Scientist: The target is a PqqD family protein from Bacteroidota: MKLRADLVLRTIGSDHMIVDPGQEMVDLSTVYTLNDTAAWLWEQLQGIDFTIASIVELLCQQYEVTEQQALADAETLIKDFEKQGLLEK
The starting nanobody, numbered sequentially like the target, is: QVQLVESGGGSVQAGGSLRLSCVASGDIDDNYIMGWFRQAPGKEREGVAALTLRSRSTYYADSVKGRFTVSLDNAKNTVYLQMNSLKPEDTALYYCAAVELKGVVSFGERDFDYWGQGTQVTVSA

Backbone model:
């Protein structure tokens, strides 16, 4: 899996934002906000080919979580990224 | 559970102003995003403004930038939408909405879980 290379994560205050660079129309549905954990993972995963296991390893190294919790969080996050169109095809 | 109650709708002439209020209650904290949406007759519901509770950052649809301002009164758990320079095309049912940020959300209506009943705004020529 890869994150879309055309998306840029920006931090504004304590908010982490991605704006889809859609060329003709900007509306609020093209603005994404990420929590601290999702934003950190975005930065670690940008530009690389990754798997669910890659995310589990990163979460377990950075946070005080079990592998079971990290797996559940990773699966939920990837489902959300896919639903929102944030992954490359 | 989060409960949202809007008020402040009404009728005004073009060029007028209105202030909508949304009182939030229940299990809401600074991980939430509050939004204002509107639905004109025969149209799909569209996002108007959003506010992140943690940073108080605000976001606006292009059609309302410079005319509408969203703000938070944390002491009253109330989000406001100040609408200035109103136009007939601003006529709609206005909704307050909320969602908890659990990873990633967009500011689109389909990501918002909690909704008020709406308050009518009518702008006459």
């Amino acid at each position: 899996m890869k994150l879309r290379a055309d998306l840029v994560l920006r931090t504004i205050g304590s908010d982490h934002m991605i704006v889809d660079p859609g060329q003709e129309m900007v509306d609020l549905s093209t603005v994404y906000t990420l929590n601290d954990t999702a934003a950190w993972l975005w930065e670690q995963l940008q530009g690389i080919d990754f798997t669910i296991a890659s995310i589990v390893e990163l979460l377990c190294q950075q946070y005080e979580v079990t592998e079971q919790q990290a797996l559940a969080d990773a699966e939920t996050l990837i489902k959300d990224f896919e639903k929102q169109g944030l992954l490359e095809k | 559970q989060v409960q949202l109650v809007e008020s402040g709708g009404g009728s005004v002439q073009a060029g007028g102003s209105l202030r909508l209020s949304c009182v939030a209650s229940g299990d809401i904290d600074d991980n939430y995003i509050m939004g204002w949406f509107r639905q004109a007759p025969g149209k799909e519901r569209e996002g108007v403004a959003a506010l992140t509770l943690r940073s108080r950052s605000t976001y606006y649809a292009d059609s309302v930038k410079g005319r509408f301002t969203v703000s938070l009164d944390n002491a009253k758990n109330t989000v406001y939408l100040q609408m200035n320079s109103l136009k007939p095309e601003d006529t709609a049912l206005y909704y307050c909405a909320a969602v908890e940020l659990k990873g990633v959300v967009s500011f689109g209506e389909r990501d918002f879980d909690y909704w008020g009943q709406g308050t009518q705004v009518t702008v006459s020529a």

Colleague: Every structure and binding effect here is computed rather than measured.

Scientist: Do aspartate in place of the binder's Phe107 and glutamate in place of Gly108 improve predicted binding?

Colleague: No, it's far worse. Phe107, in CDR3, rests against the target's Met17, Leu28, Val31 and Thr33, while Gly108 only grazes the surface. The variant has no reliable pose, plausibly because this greasy patch suits charges poorly.

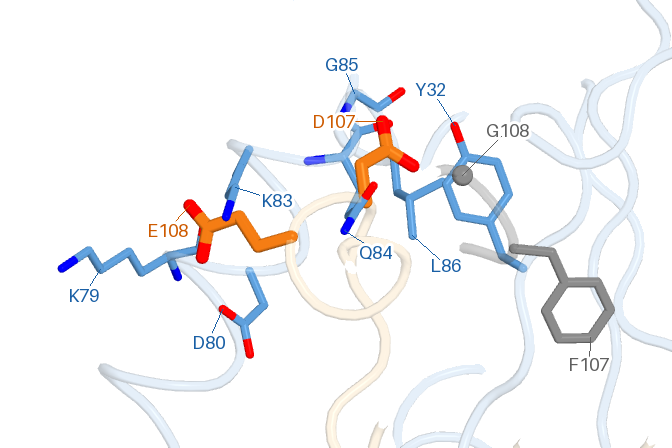
Asp107 and Glu108, overlaid on the starting pose, near target Tyr32, Asp80 and Gln84 (old side chains gray, new orange, target blue). These views use one predicted model apiece and draw its polar contacts as dashes; some don't hold up in repeat predictions, and the text doesn't count them.

Scientist: How does predicted affinity change with tryptophan in place of Gly103 and tyrosine in place of Phe107?

Colleague: It rises. Trp103 keeps glycine's backbone hydrogen bond to target Asn35 and adds a broad ring against the helical residues Thr37, Ala38, Asp73, Thr76, Leu77 and Asp80, hydrogen bonding to Thr76. Tyr107 gives up target Met17 but gains hydrogen bonds to Thr33 and Leu28. Either could contribute, and both enter the parent, the design that later steps build on.

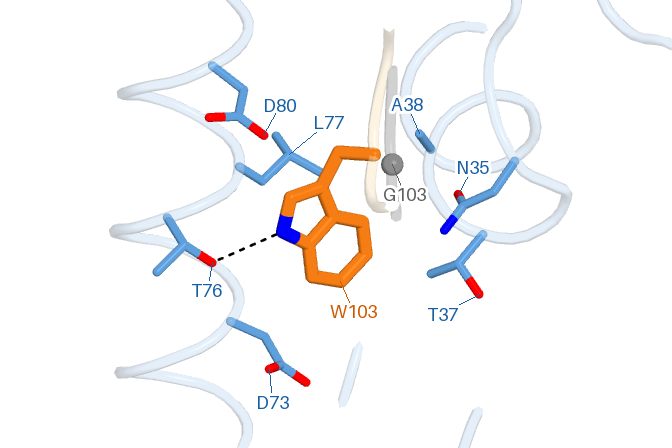
Trp103 replacing glycine beside target Asn35, Thr76 and Leu77.

Scientist: Is predicted binding better with serine in place of Val105 and tyrosine in place of Ser106?

Colleague: No, much worse. In the parent, Val105 pairs its backbone with target Thr33, and Ser106 lies against target Tyr32. No dependable pose emerges afterward. Losing valine's preference for strands or crowding Tyr32 might be responsible.

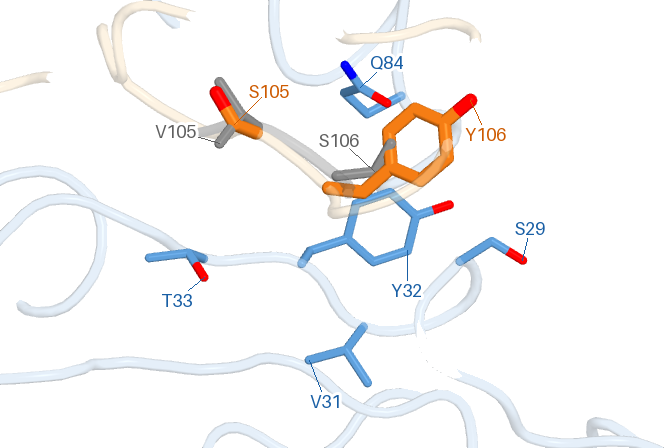
Ser105 and Tyr106 near target Val31, Tyr32 and Thr33.

Scientist: Evaluate phenylalanine in place of Val104 with aspartate in place of Tyr107: better, worse or equivalent?

Colleague: A far worse binder, by prediction. Val104 nestles among the target's Tyr32, Leu34, Asp80, Phe81 and Leu86. A ring may overfill that space, while aspartate again puts charge where an aromatic sat. The variant cannot be placed confidently.

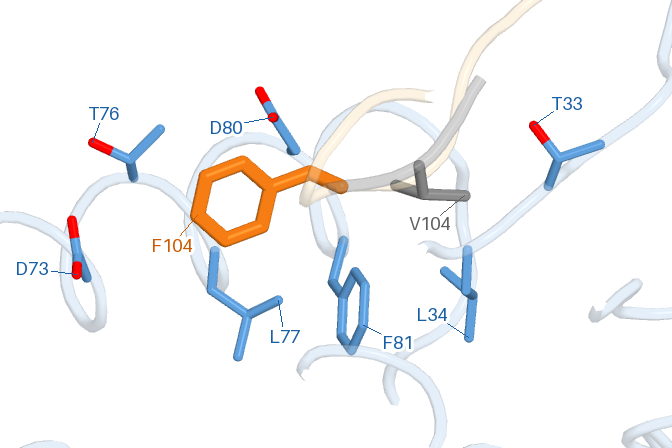
Phe104 near target Leu34, Asp80 and Phe81.

Scientist: Do methionine in place of Tyr59 and leucine in place of Gly108 make a better predicted binder?

Colleague: Yes, and this becomes the parent. In CDR2, Tyr59 touches target Met17 and hydrogen bonds to Asp15. Flexible Met59 drops that bond but reaches target Leu28 and Val31 as well, and Leu108 settles against target Ser29. The added packing may outweigh the losses, which include Tyr107's backbone bonds.

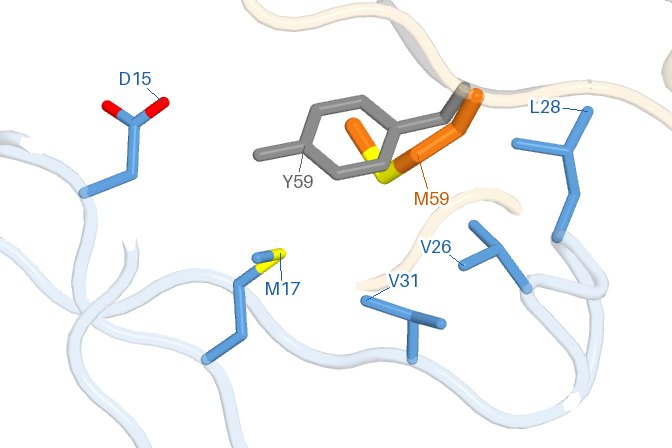
Met59 replacing tyrosine near target Met17, Leu28 and Val31.

Scientist: What happens to predicted affinity with arginine in place of Trp103 and histidine in place of Val104?

Colleague: It falls sharply, leaving no trustworthy pose. The parent's tryptophan covers the target's helices and its valine occupies a largely hydrophobic hollow. More polar side chains probably fit these surfaces badly.

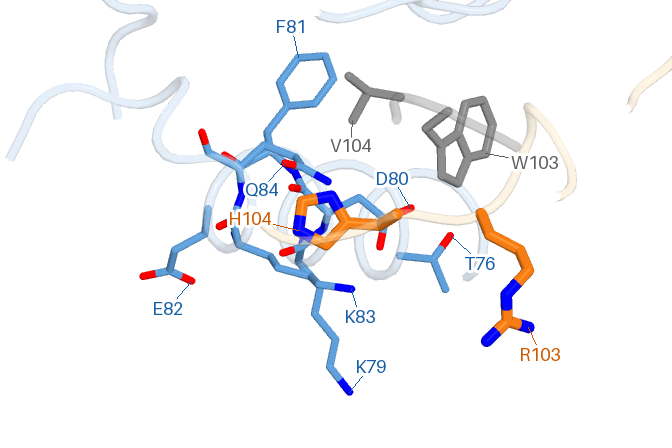
Arg103 and His104, overlaid on the parent's pose, near target Thr76, Asp80 and Phe81.

Scientist: Is binding better with serines in place of the binder's Asp29 and Asp30, and valine in place of Leu53?

Colleague: Not better; the prediction is about unchanged, so the parent stays. None of these CDR1 and CDR2 positions steadily touches the target, before or after.

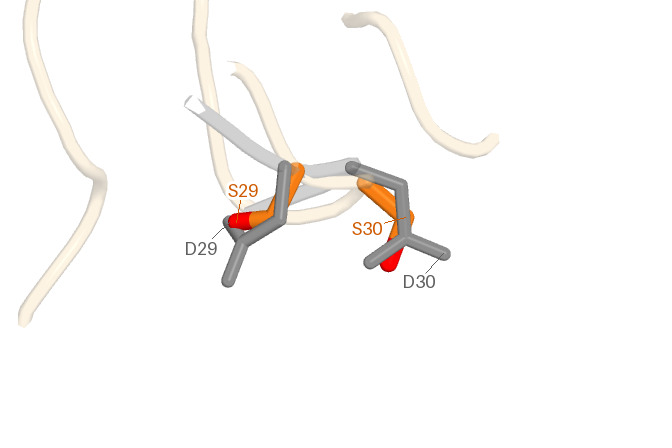
Binder Ser29 and Ser30, with no target residue close enough to draw.

Scientist: How do you rate alanine in place of Arg54 with glycine in place of Trp103?

Colleague: A much worse predicted binder, without a credible pose. Alanine cannot form Arg54's salt bridge to target Asp36, and glycine has no side chain to cover the helices. Their separate costs are unknown.

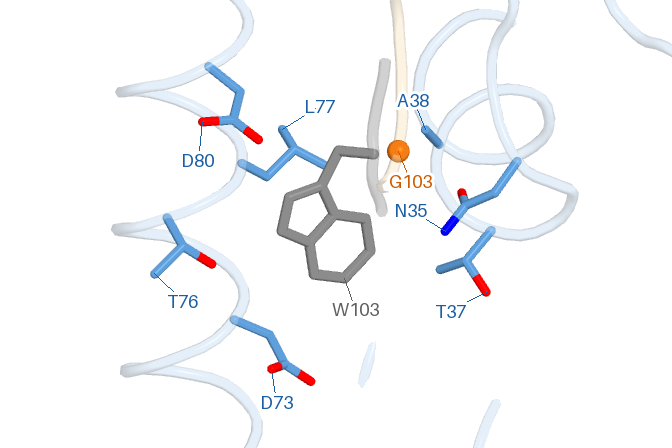
Gly103 replacing tryptophan, overlaid on the parent's pose, near target Asn35, Thr76 and Leu77.

Scientist: Do asparagine in place of Ser55 and methionine in place of Leu108 help?

Colleague: No, predicted binding is much the same, and neither is kept. Asn55 trades serine's hydrogen bond to target Asp15 for one to the Ile12 backbone, while touching Gly13 and Asp15. Met108 meets target Ser29 as leucine does. These look like even exchanges.

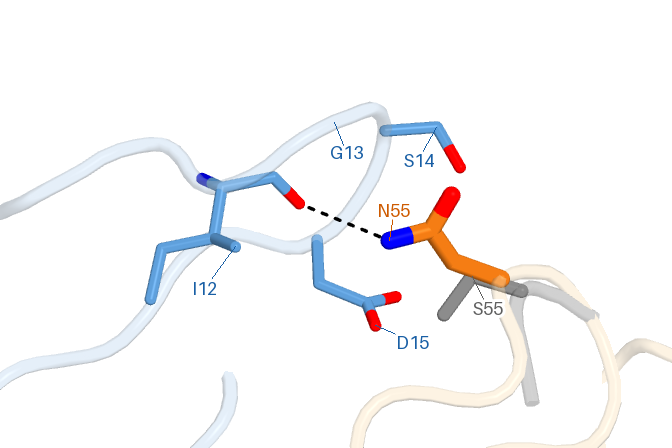
Asn55 beside target Ile12, Gly13 and Asp15.

Scientist: Describe the effect of tyrosine in place of Ser57 and histidine in place of Leu101.

Colleague: Predicted affinity drops steeply. Tyr57 exchanges a hydrogen bond to target Asp15 for contact with Ile12 and Met17. Leu101 sits snugly on the target's Thr33, Leu34 and Asn35, which histidine only brushes. I suspect that loosened packing matters, though the replacements come together.

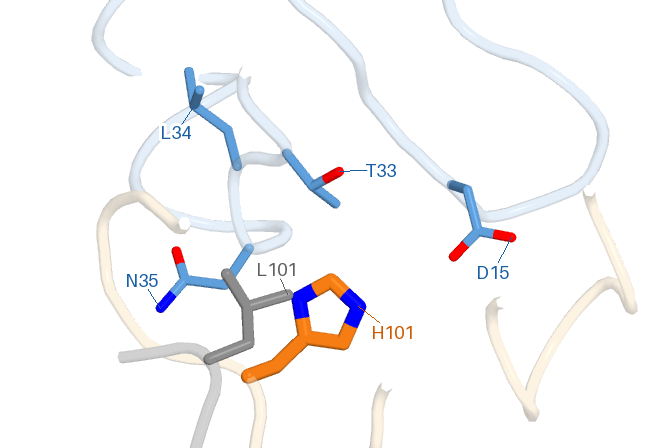
His101 near target Thr33, Leu34 and Asn35.

Scientist: Is binding better with glycine in place of Leu101, aspartate in place of Ser106 and asparagine in place of Tyr107?

Colleague: No, it's predicted to be far worse, and the pose is uncertain. All three original residues lie along the target's strand from Val31 to Leu34. Removing leucine and tyrosine probably strips away much of its nonpolar cover.

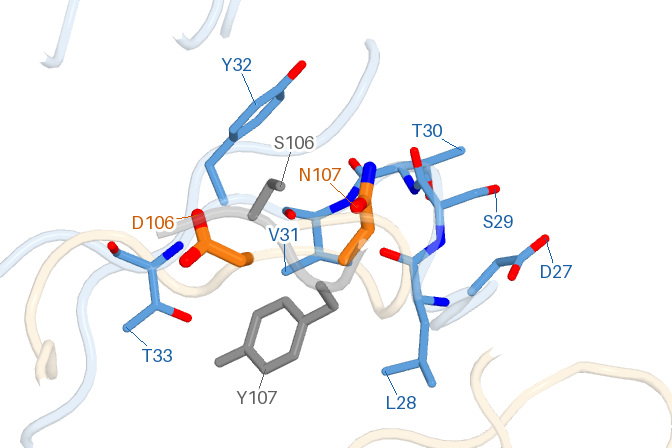
Asp106 and Asn107, overlaid on the parent's pose, near target Val31, Tyr32 and Thr33.

Scientist: Evaluate asparagine in place of Ser55, now with aspartate in place of Leu108.

Colleague: Roughly equivalent in the prediction, so the parent stands. Asn55 again bonds to the target's Ile12 backbone. Asp108 loses contact with target Ser29, while binder Tyr60 and Asp62 gain backbone bonds to target Leu28 and Asp27. Position 108 appears tolerant, even of charge.

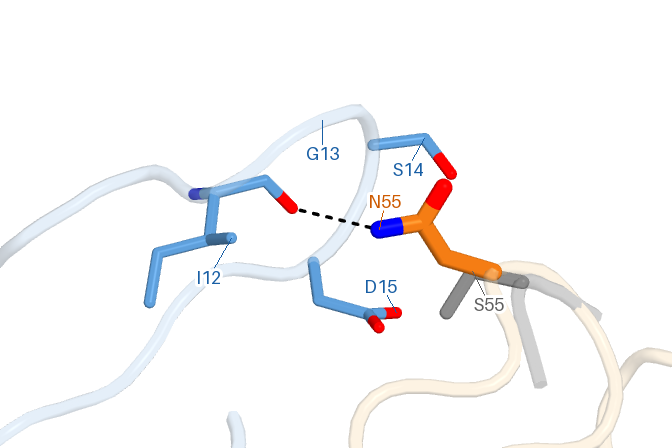
Asn55 near target Ile12, Ser14 and Asp15.

Scientist: Do leucine in place of Ser57, phenylalanine in place of Met59 and isoleucine in place of Val104 improve the binder?

Colleague: No, it's predicted to be about the same, and none is adopted. Leu57 swaps its bond to target Asp15 for contact with Ile12, Phe59 additionally reaches target Val26, and Ile104 keeps valine's neighbors. Binder Trp103 and Leu108 lose some packing, so gains and losses may cancel.

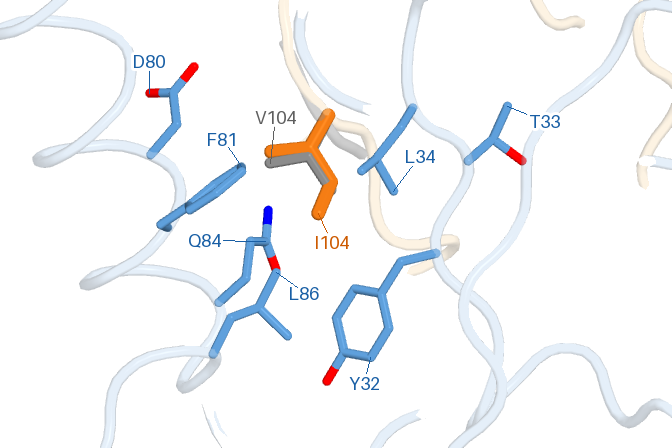
Ile104 among target Tyr32, Leu34, Phe81 and Leu86.

Scientist: How does predicted affinity respond to leucine in place of Thr52, valine in place of Leu53 and asparagine in place of Lys102?

Colleague: It rises, and all three join the parent. Leu52 still touches target Asp15 but loses threonine's hydrogen bond, Val53 makes no steady contact, and Asn102 retains the backbone bond to target Asn35. Binder Arg54 and Asp62 gain hydrogen bonds to target Ser14 and Asp27, but similar bonds appear in steps that bring no gain. The contacts don't clearly explain this one.

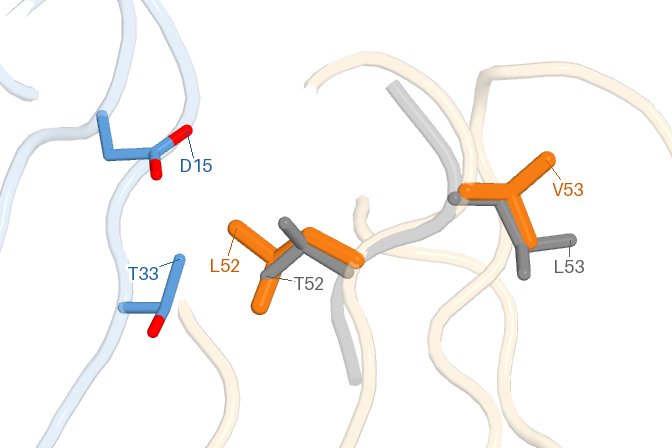
Leu52 and Val53 with target Asp15 and Thr33.

Scientist: Is predicted binding better with serine in place of Tyr107 and threonine in place of Asp111?

Colleague: No, considerably worse. Ser107 hydrogen bonds to the target's backbone at Leu28, Ser29 and Val31, but loses the ring's packing on Val31 and Thr33. Thr111 forfeits aspartate's salt bridge to target Lys83 and hydrogen bond to Gln84. The new bonds apparently cannot compensate.

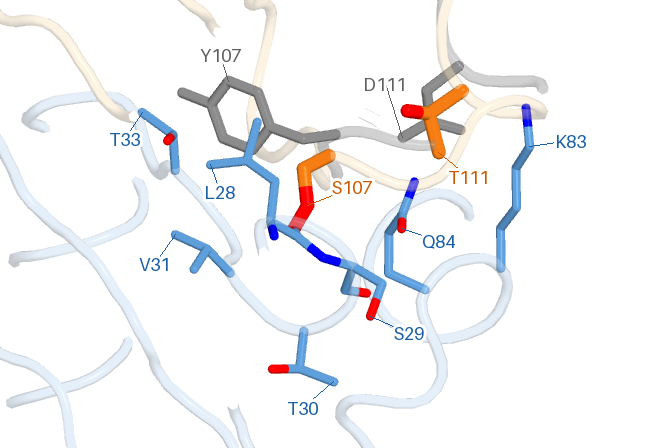
Ser107 and Thr111 with target Leu28, Val31, Lys83 and Gln84.

Scientist: Evaluate aspartate in place of Arg54, glycine in place of Trp103 and leucine in place of Tyr107.

Colleague: A far worse predicted binder. Asp54 loses the target's Ser14 and Asp36, and may be repelled by the latter. Gly103 keeps only the backbone bond to target Asn35, and Leu107 touches only target Leu28. The interface thins in three places at once.

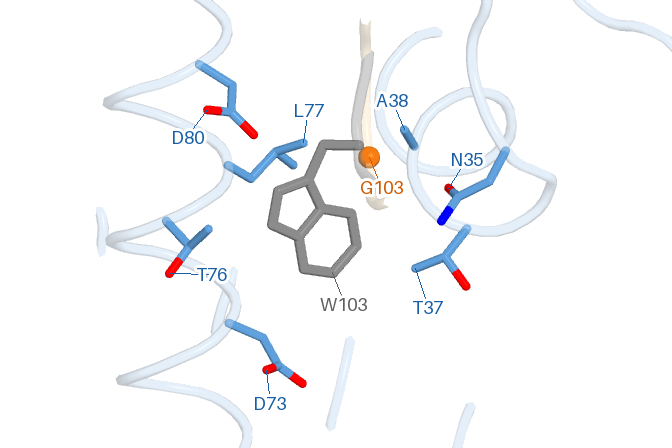
Gly103 replacing tryptophan beside target Asn35, Thr37 and Thr76.

Scientist: Do valine in place of the binder's Ile33, proline in place of Leu101 and glutamine in place of Tyr107 strengthen predicted binding?

Colleague: No, they weaken it greatly, and no convincing pose remains. All three parent residues converge on target Thr33. Shrinking one, removing the ring and adding a proline that may distort CDR3 could each undo that fit.

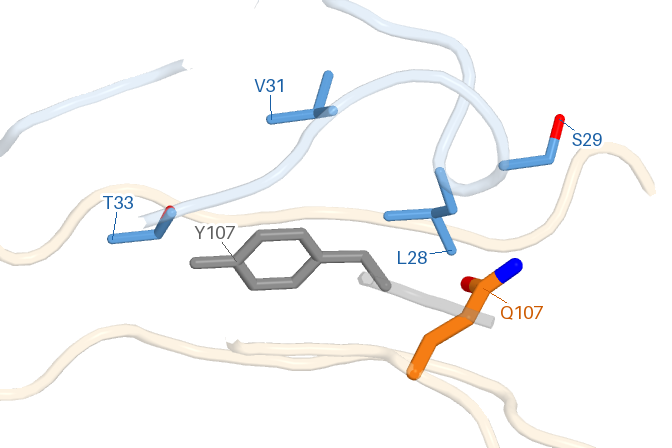
Gln107 near target Leu28, Val31 and Thr33.

Scientist: Describe the change with phenylalanine in place of the binder's Ile33 and threonine in place of Ser106.

Colleague: Predicted affinity falls a long way. Yet Phe33 still meets target Thr33, and Thr106 still meets target Tyr32. Binder Leu52 and Asp62 lose contact with target Asp15 and Asp27, hinting that extra bulk shifts the fit, but the contacts hardly account for so large a drop.

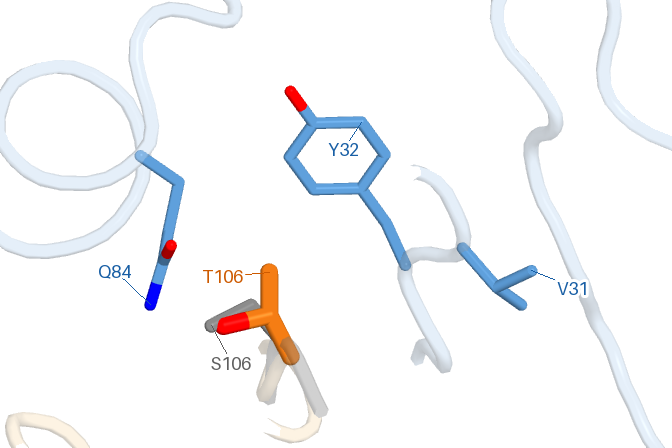
Thr106 near target Val31, Tyr32 and Gln84.

Scientist: Is binding better with phenylalanine in place of Asn102, arginine in place of Ser106 and histidine in place of Tyr107?

Colleague: No, the prediction is far worse, with no settled pose. Asn102 holds target Asn35 through its backbone, so that replacement may matter least. Arginine could crowd target Tyr32, and histidine offers Leu28 and Val31 a smaller, more polar ring.

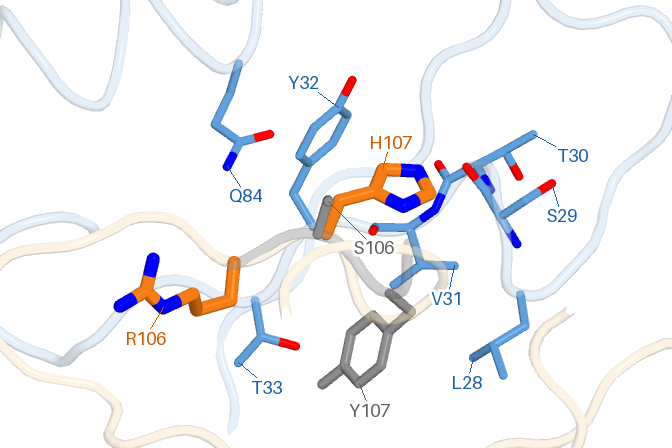
Arg106 and His107, overlaid on the parent's pose, near target Leu28, Val31 and Tyr32.

Scientist: Which design comes out best?

Colleague: The parent carrying Leu52, Val53, Met59, Asn102, Trp103, Tyr107 and Leu108. It has a confident modelled interface and is predicted to bind far better than the start: QVQLVESGGGSVQAGGSLRLSCVASGDIDDNYIMGWFRQAPGKEREGVAALLVRSRSTMYADSVKGRFTVSLDNAKNTVYLQMNSLKPEDTALYYCAAVELNWVVSYLERDFDYWGQGTQVTVSA

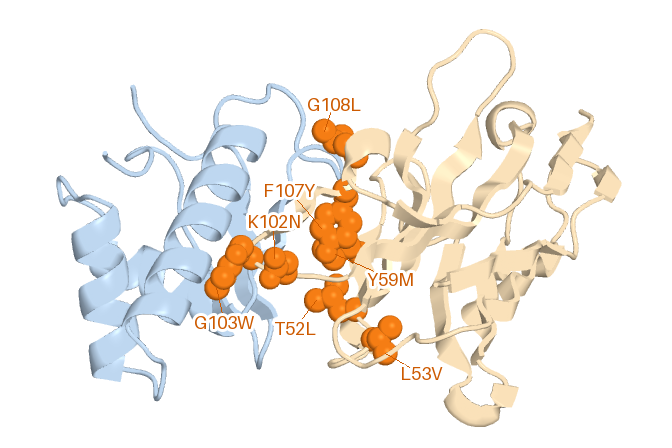
The final complex, target pale blue and binder pale orange, with changed side chains as orange spheres.

Scientist: What does this target want from a binder?

Colleague: The predictions favor a CDR3 that bonds through its backbone to target Thr33 and Asn35 and packs on either side. That means leucine at binder position 101, tryptophan at 103 against the helices, valine or isoleucine at 104 in the hydrophobic hollow, valine at 105, small serine at 106, and tyrosine or phenylalanine at 107.

Around that core, they favor binder Arg54 opposite target Asp36, binder Asp111 opposite target Lys83, and methionine or phenylalanine at binder position 59 near target Leu28. Binder positions 29, 30, 53, 55 and 108 appear forgiving.

They disfavor shrinking or charging binder positions 103 and 107, replacing Leu101 or Arg54, and enlarging 33 or 106. Because the replacements come in groups, those warnings are inferences about each position.